# Shaping a nanobody against a ParE-like toxin

How do you grip a surface where a strand offers backbone hydrogen bonds, neighboring helices offer hydrophobic side chains, and charged groups surround both? That is the problem posed by this site on a ParE-like toxin domain protein from a bacterial type II toxin-antitoxin system.

The target: MWEVRGTARVAKNLKKLQRNIREVVNKGFAVLGQSPFKGKTLKGYSGLRSLAITAPGGEYRIVYTLKPEDKVVLVILVGPREGFYEQLKLLLE

The starting nanobody: QVQLVESGGRLVQTGGSLRLSCAASGDTSSIFTMGWFRQAPGKEREFVAAIKWYLDKSYYADSVAGRFTISRDNAKNTVALQMNSLKPEDTAIYYCAASNSLNVRSGYAYWGQGTQVTVSS

Predicted complex (target, then binder):
Amino acid sequence: MWEVRGTARVAKNLKKLQRNIREVVNKGFAVLGQSPFKGKTLKGYSGLRSLAITAPGGEYRIVYTLKPEDKVVLVILVGPREGFYEQLKLLLE
Amino acid sequence: QVQLVESGGRLVQTGGSLRLSCAASGDTSSIFTMGWFRQAPGKEREFVAAIKWYLDKSYYADSVAGRFTISRDNAKNTVALQMNSLKPEDTAIYYCAASNSLNVRSGYAYWGQGTQVTVSS
């Protein structure tokens, strides 16, 4: 079981989501604690992975990196699939 | 850096009620979980209650379930612990704790100084 940690950006991301979406995303965090490698690696962003989250109103992504020596999943972005790469680009540049 | 300051601990009689408060200050932007722990003399620190900030979902130790209620005030970055039907075995130093982790029982990185609760017979 890996510890799942968030960032200040993720806290802001979650505040914008409706309650039912936050609950689905929370289940995604639990999945990452059990299966930290389940997300796909992100082309062009070494060390980052993305887990797809399906909700009734659309798809969301959890972007994270791993710190294997500490068994930590560090989540850096949560957002809708639409516009996802633009949000990621703005965060990392 | 997060600073946590507890308040409200005092002497109360068995069956009484008490409300503890914890104010968080500093860089609180990445706190995901806040909770309360307690430590009685000669015992290990133990989990009492926690709340997931982004879900308003509360968690309790079995020993306090039904008697204690954790709540938060989003506007003030505070959490409170309402303690009802107090027993002598609730006597302890109560600590507020905070984490950027989603685990509610462990992984807390920030701790307050503690506030003493004493429940007399």
């Amino acid at each position: 079981m890996w510890e799942v940690r968030g960032t200040a950006r993720v806290a802001k991301n979650l505040k914008k989501l409706q309650r039912n979406i936050r609950e689905v995303v929370n289940k995604g965090f639990a999945v990452l604690g059990q299966s930290p490698f389940k997300g796909k690696t992100l082309k062009g962003y070494s060390g980052l992975r993305s887990l797809a989250i399906t909700a009734p109103g659309g798809e969301y992504r959890i972007v994270y990196t791993l710190k294997p020596e500490d068994k930590v999943v560090l989540v850096i972005l949560v957002g809708p699939r639409e516009g996802f790469y633009e949000q990621l680009k703005l965060l990392l540049e | 850096q997060v600073q946590l300051v507890e308040s409200g601990g005092r002497l109360v009689q068995t069956g009484g009620s008490l409300r503890l408060s914890c104010a968080a200050s500093g860089d609180t932007s990445s706190i995901f979980t806040m909770g309360w722990f307690r430590q009685a003399p000669g015992k290990e620190r133990e989990f009492v209650a926690a709340i997931k900030w982004y879900l308003d979902k509360s968690y309790y130790a079995d020993s306090v379930a039904g008697r204690f209620t954790i709540s938060r005030d989003n506007a003030k970055n505070t959490v409170a612990l309402q303690m009802n039907s107090l027993k002598p075995e609730d006597t302890a130093i109560y600590y507020c704790a905070a984490s950027n982790s989603l685990n509610v029982r462990s992984g807390y990185a920030y701790w307050g100084q503690g506030t003493q609760v004493t429940v007399s017979s």

Every structure and outcome here comes from a prediction model, and none from the bench. Numbering runs sequentially along each chain, not by an antibody scheme.

The binder starts with Phe32 in CDR1 against target Val10, Ala11 and Leu14. Its CDR2 meets the helix bearing Arg22 and Asn26, while CDR3 follows the strand from Glu3 to Gly6. Each candidate is made from, and compared with, the best so far: the working design. All substitutions are in the binder.

1. Q: What happens when Asn100 goes to Ile in CDR3?

A: This is expected to hurt. Asn100 rests against target Arg5 and shares a backbone hydrogen bond with Gly6, but the Ile candidate has no reliable pose. A branched hydrocarbon may suit this polar strand edge poorly.

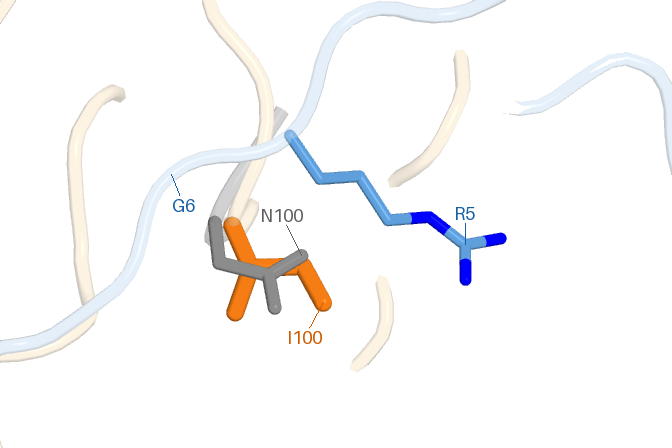
Asn100 to Ile, overlaid on the earlier pose near Arg5 and Gly6, with the old side chain gray, the new one orange and target residues blue. These views use one predicted model apiece and draw its polar contacts as dashes; only those that persist from model to model count as bonds in the text.

2. Q: How do Ser29 to Lys in CDR1 and Ser101 to Val in CDR3 fare together?

A: The pair is computed to be unfavorable, and the pose becomes uncertain. Ser29 only grazes target Ala8 and Ala11, while Ser101 hydrogen bonds to Glu3. Valine lacks the hydroxyl for that bond, though either substitution could be responsible.

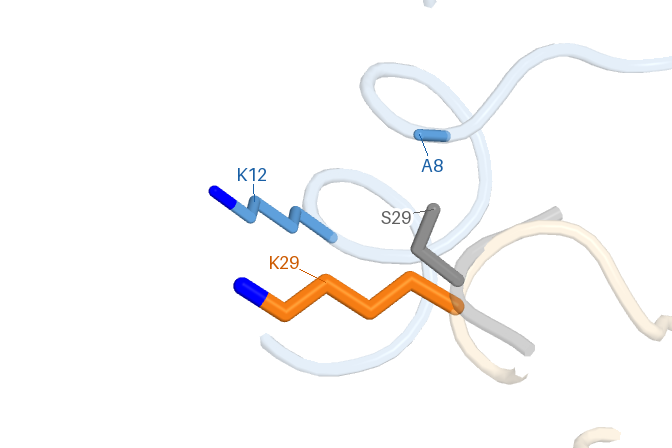
Ser29 to Lys, overlaid on the earlier pose near target Ala8 and Lys12.

3. Q: What about Asp56 to Ala in CDR2?

A: Removing the carboxylate is expected to hurt, leaving no dependable pose. Asp56 has no steady target contact at this stage, so contacts offer no explanation, although its charge may complement nearby target arginines.

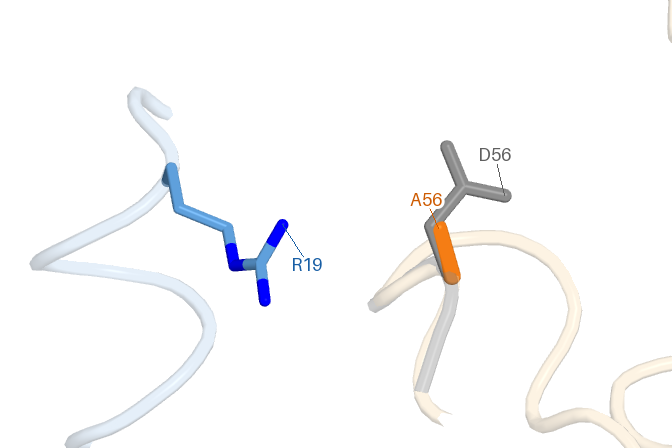
Asp56 to Ala, overlaid on the earlier pose near target Arg19.

4. Q: And Asn103 to Gly in CDR3?

A: It is computed to be unfavorable, with no clear placement for the binder. Asn103 makes no consistent target contact here. Perhaps glycine leaves the loop too flexible.

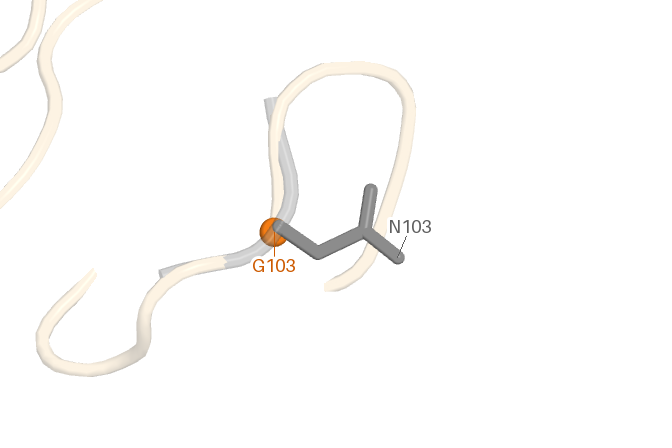
Asn103 to Gly, overlaid on the earlier pose with no target residue close enough to draw.

5. Q: What does Ser29 to Asn do?

A: This substitution is expected to hurt. Serine's light touch on target Ala8 and Ala11 gives way to an unresolved pose, suggesting that even a modestly larger polar group fits badly.

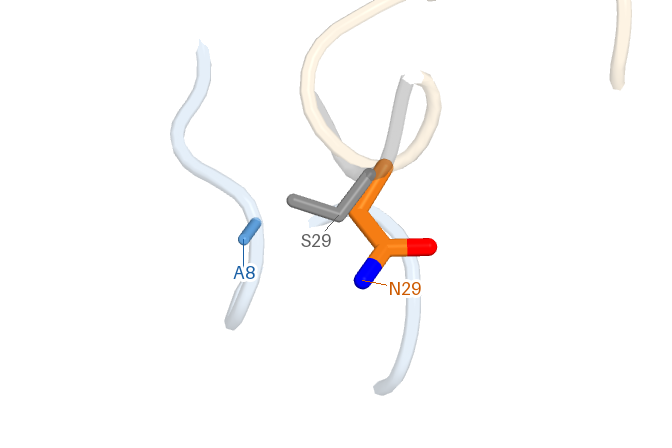
Ser29 to Asn, overlaid on the earlier pose near target Ala8.

6. Q: How does Asn100 to Gln compare?

A: The longer amide is computed to be favorable. Gln100 keeps the backbone bond to target Gly6 but stops packing against Arg5, and binder Ser30 gains a hydrogen bond to the backbone of Ala8. The benefit may come from a small repositioning of the binder. Gln100 enters the working design.

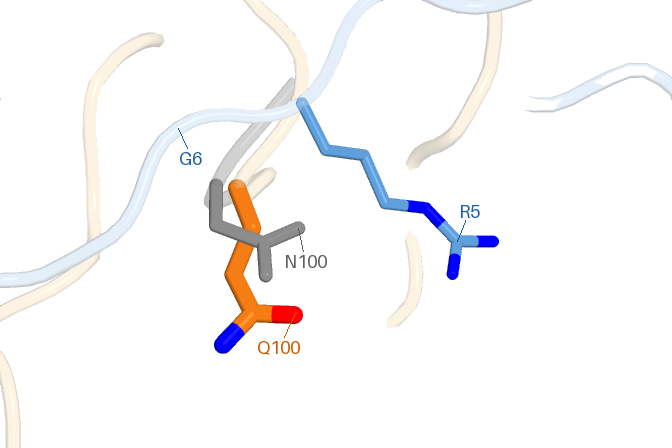
Asn100 to Gln beside target Arg5 and Gly6.

7. Q: What follows from Ser30 to Leu in CDR1 with Gly107 to Arg in CDR3?

A: Together they are expected to hurt. Leu30 trades the hydrogen bond to target Ala8 for packing on Thr7 and Ala8, while Arg107, like glycine, only brushes Glu3. Binder Tyr54 shifts from Asn26 and Phe29 toward Ala11 and Lys15. The lost hydrogen bonding may matter, but the substitutions cannot be judged separately.

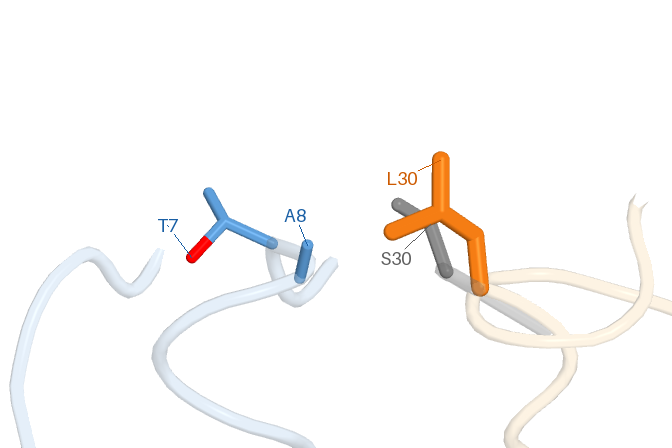
Ser30 to Leu beside target Thr7 and Ala8.

8. Q: What if Tyr54 goes to Arg in CDR2 and Leu102 to Phe in CDR3?

A: The combination is computed to be strongly unfavorable, and no convincing pose remains. Tyr54 lies against target Leu14, Asn26 and Phe29, and Leu102 against Val4, Arg5 and Phe29. Putting a charge on this largely hydrophobic patch is a plausible cause, though Phe102 may contribute.

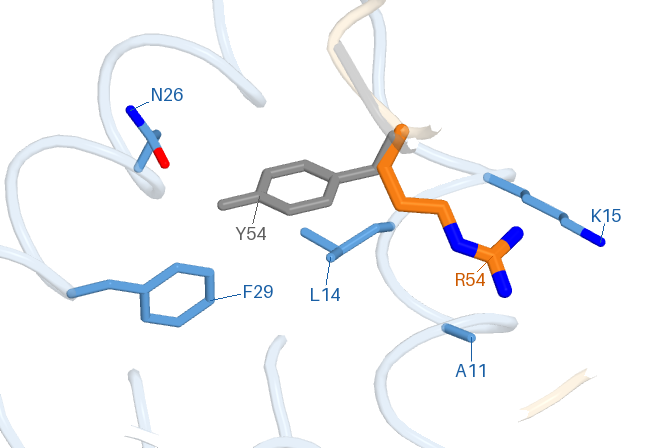
Tyr54 to Arg, overlaid on the earlier pose among target Leu14, Asn26 and Phe29.

9. Q: What is the effect of Gly107 to Lys?

A: Lysine is expected to help. It still only skims target Glu3, but binder Ser106 now packs against that residue, while Ser101 loses a hydrogen bond to the Val4 backbone. Attraction between opposite charges could contribute, although no salt bridge appears. Lys107 is carried forward.

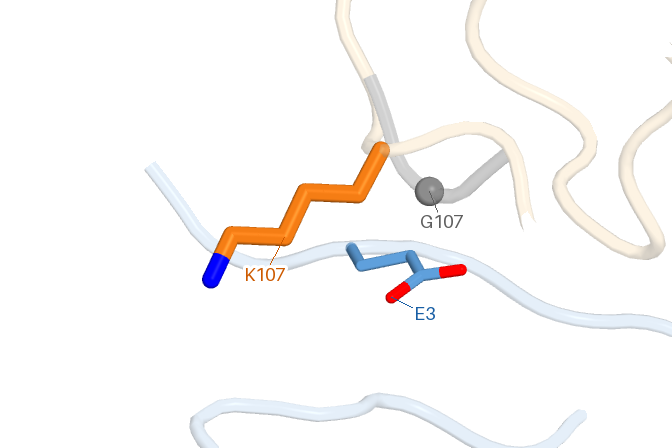
Gly107 to Lys beside target Glu3.

10. Q: Where does Ser29 to Phe lead?

A: It is expected to hurt badly. Serine sits lightly by target Thr7, Ala8 and Ala11, and with the ring the binder has no settled pose. Every larger residue tried here belongs to a poorer candidate, hinting at limited room or a loop shape that depends on serine.

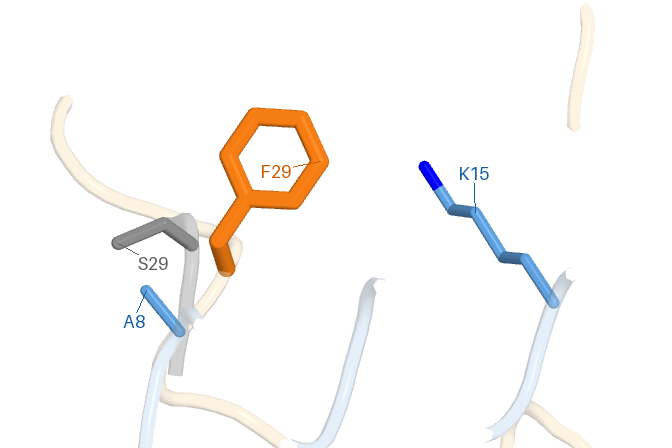
Ser29 to Phe, overlaid on the earlier pose near target Ala8 and Lys15.

11. Q: How does Lys52 to Arg in CDR2 turn out?

A: The exchange is computed to be unfavorable. Lysine hydrogen bonds to target Asn26, which arginine hardly touches. Binder Tyr54 also loses its packing on Asn26 and Phe29, and Gln100 its bond to Gly6. Side-chain geometry seems to matter here beyond charge alone.

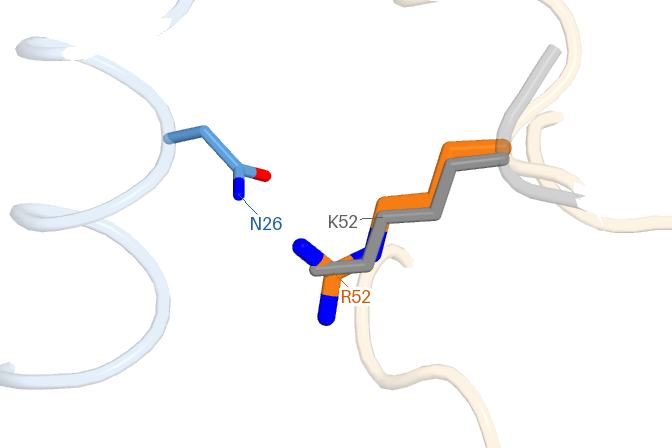
Lys52 to Arg beside target Asn26.

12. Q: What comes of Trp53 to Leu in CDR2 with Gln100 to His?

A: This pair is expected to help. Neither residue at 53 holds a target contact, and His100 packs on Arg5 in place of the backbone bond to Gly6. Binder Tyr54 gains packing on Ala11 and Lys15, and Leu55 on Leu14, while Ser30 and Tyr54 give up hydrogen bonds. Better packing may outweigh those losses, but neither substitution can claim the credit alone. Both join the working design.

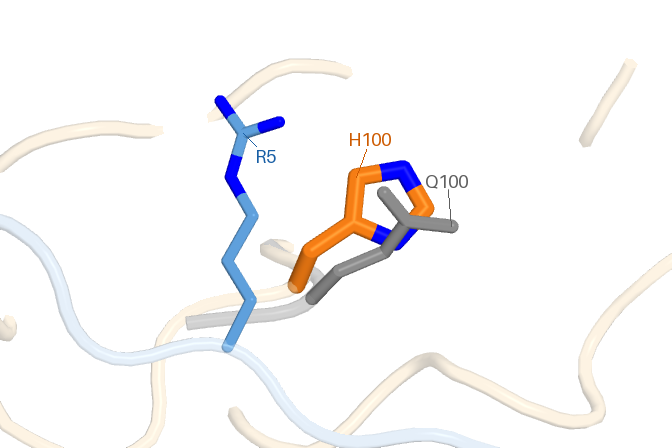
Gln100 to His beside target Arg5.

13. Q: What does Leu102 to Gln bring?

A: A heavily unfavorable result is computed, with no trustworthy pose. Leu102 pairs its backbone with target Val4 and packs against Val4, Arg5 and Phe29. An amide probably pays to shed water here without finding a polar partner.

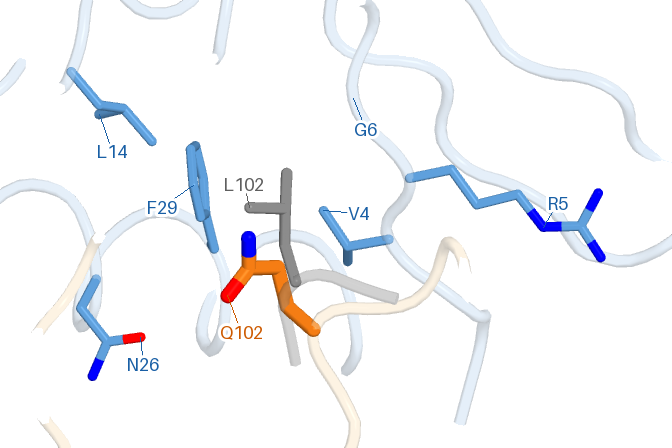
Leu102 to Gln, overlaid on the earlier pose near target Val4, Leu14 and Phe29.

14. Q: How about His100 to Asn with Leu102 to Phe?

A: The two are expected to hurt. Asn100 restores the bond to target Gly6, and Phe102 keeps leucine's contacts while reaching Leu14. Binder Ser101 regains its bond to Val4, but Asn103 stops packing there. These mostly added contacts do not explain the decline, and neither substitution is isolated.

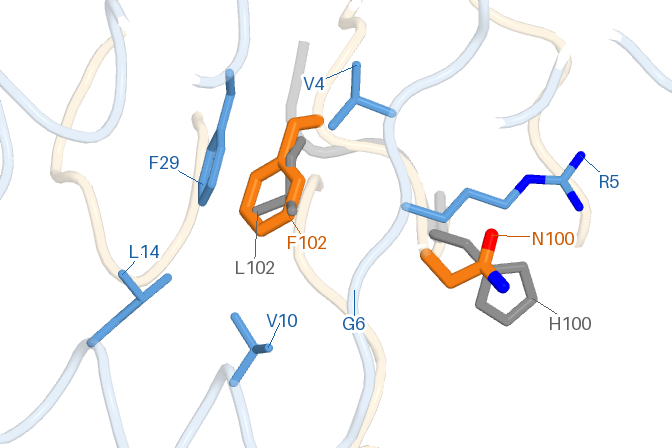
Leu102 to Phe and His100 to Asn near target Val4, Arg5, Gly6, Leu14 and Phe29.

15. Q: What happens with Leu55 to Lys in CDR2?

A: It is computed to be very unfavorable, and the pose is no longer well defined. Leu55 nestles against target Leu14, Arg22, Asn26 and Phe29. Lysine would likely bury a positive charge among hydrophobic groups and beside an arginine.

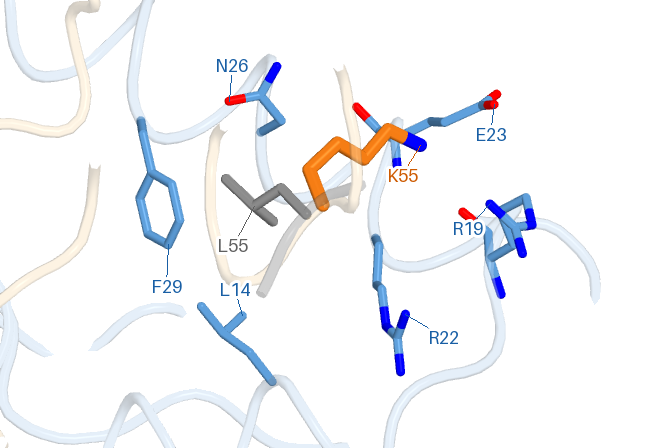
Leu55 to Lys, overlaid on the earlier pose near target Leu14, Arg22, Asn26 and Phe29.

16. Q: And Ser30 to Thr?

A: The added methyl is expected to help. Ser30 by now only grazes target Gly6, whereas Thr30 packs on Thr7, a contact that binder Phe32 gives up. Threonine may fill the space while staying compact and polar. It is kept.

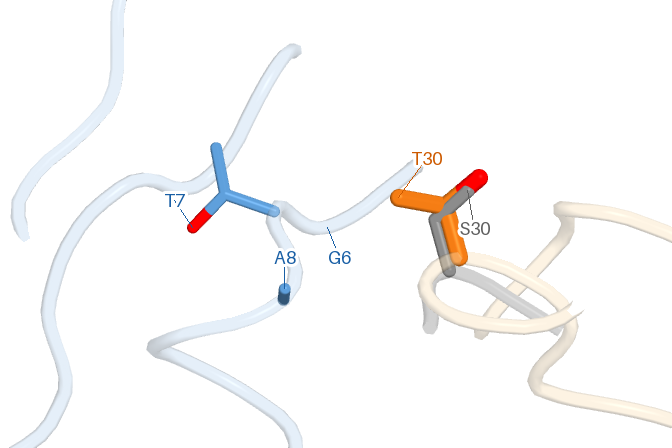
Ser30 to Thr beside target Gly6, Thr7 and Ala8.

The best design overall carries Ser30 to Thr, Trp53 to Leu, Asn100 to His and Gly107 to Lys. It is computed to be far more favorable than the start, with a confidently predicted interface.

Its sequence: QVQLVESGGRLVQTGGSLRLSCAASGDTSTIFTMGWFRQAPGKEREFVAAIKLYLDKSYYADSVAGRFTISRDNAKNTVALQMNSLKPEDTAIYYCAASHSLNVRSKYAYWGQGTQVTVSS

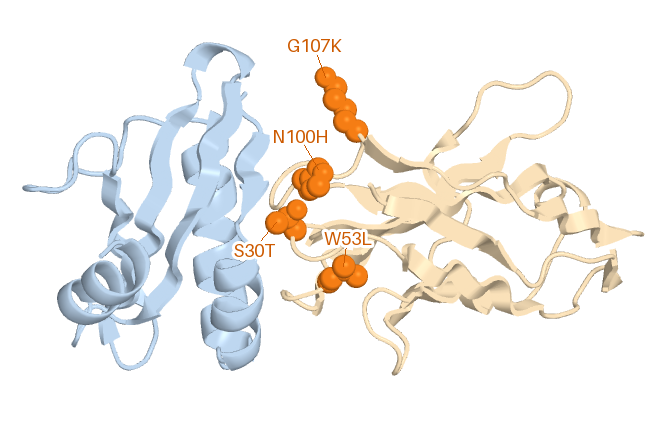
The final complex, with the target pale blue, the binder pale orange and side chains that differ from the start as orange spheres.

So what does this target want? The predictions favor nonpolar packing across its Val4, Ala11, Leu14 and Phe29, supplied by binder Phe32, Tyr54, Leu55 and Leu102, with the backbone of Leu102 paired to the target strand.

Around that core, they favor specific polar partners. In the final model, binder Lys52 hydrogen bonds to target Asn26, Asp56 forms a salt bridge with Arg22, and Asn103 bonds to the backbone of Trp2 and Val4. They also favor Thr30 against target Thr7, Lys107 near Glu3, and Gln or His (the latter alongside Leu53) at binder position 100.

The predictions argue against charged or amide side chains in place of the core leucines, anything larger than serine at binder position 29, Arg at 52, Ile at 100, and trimming away Asp56 or Asn103, even when they appear idle.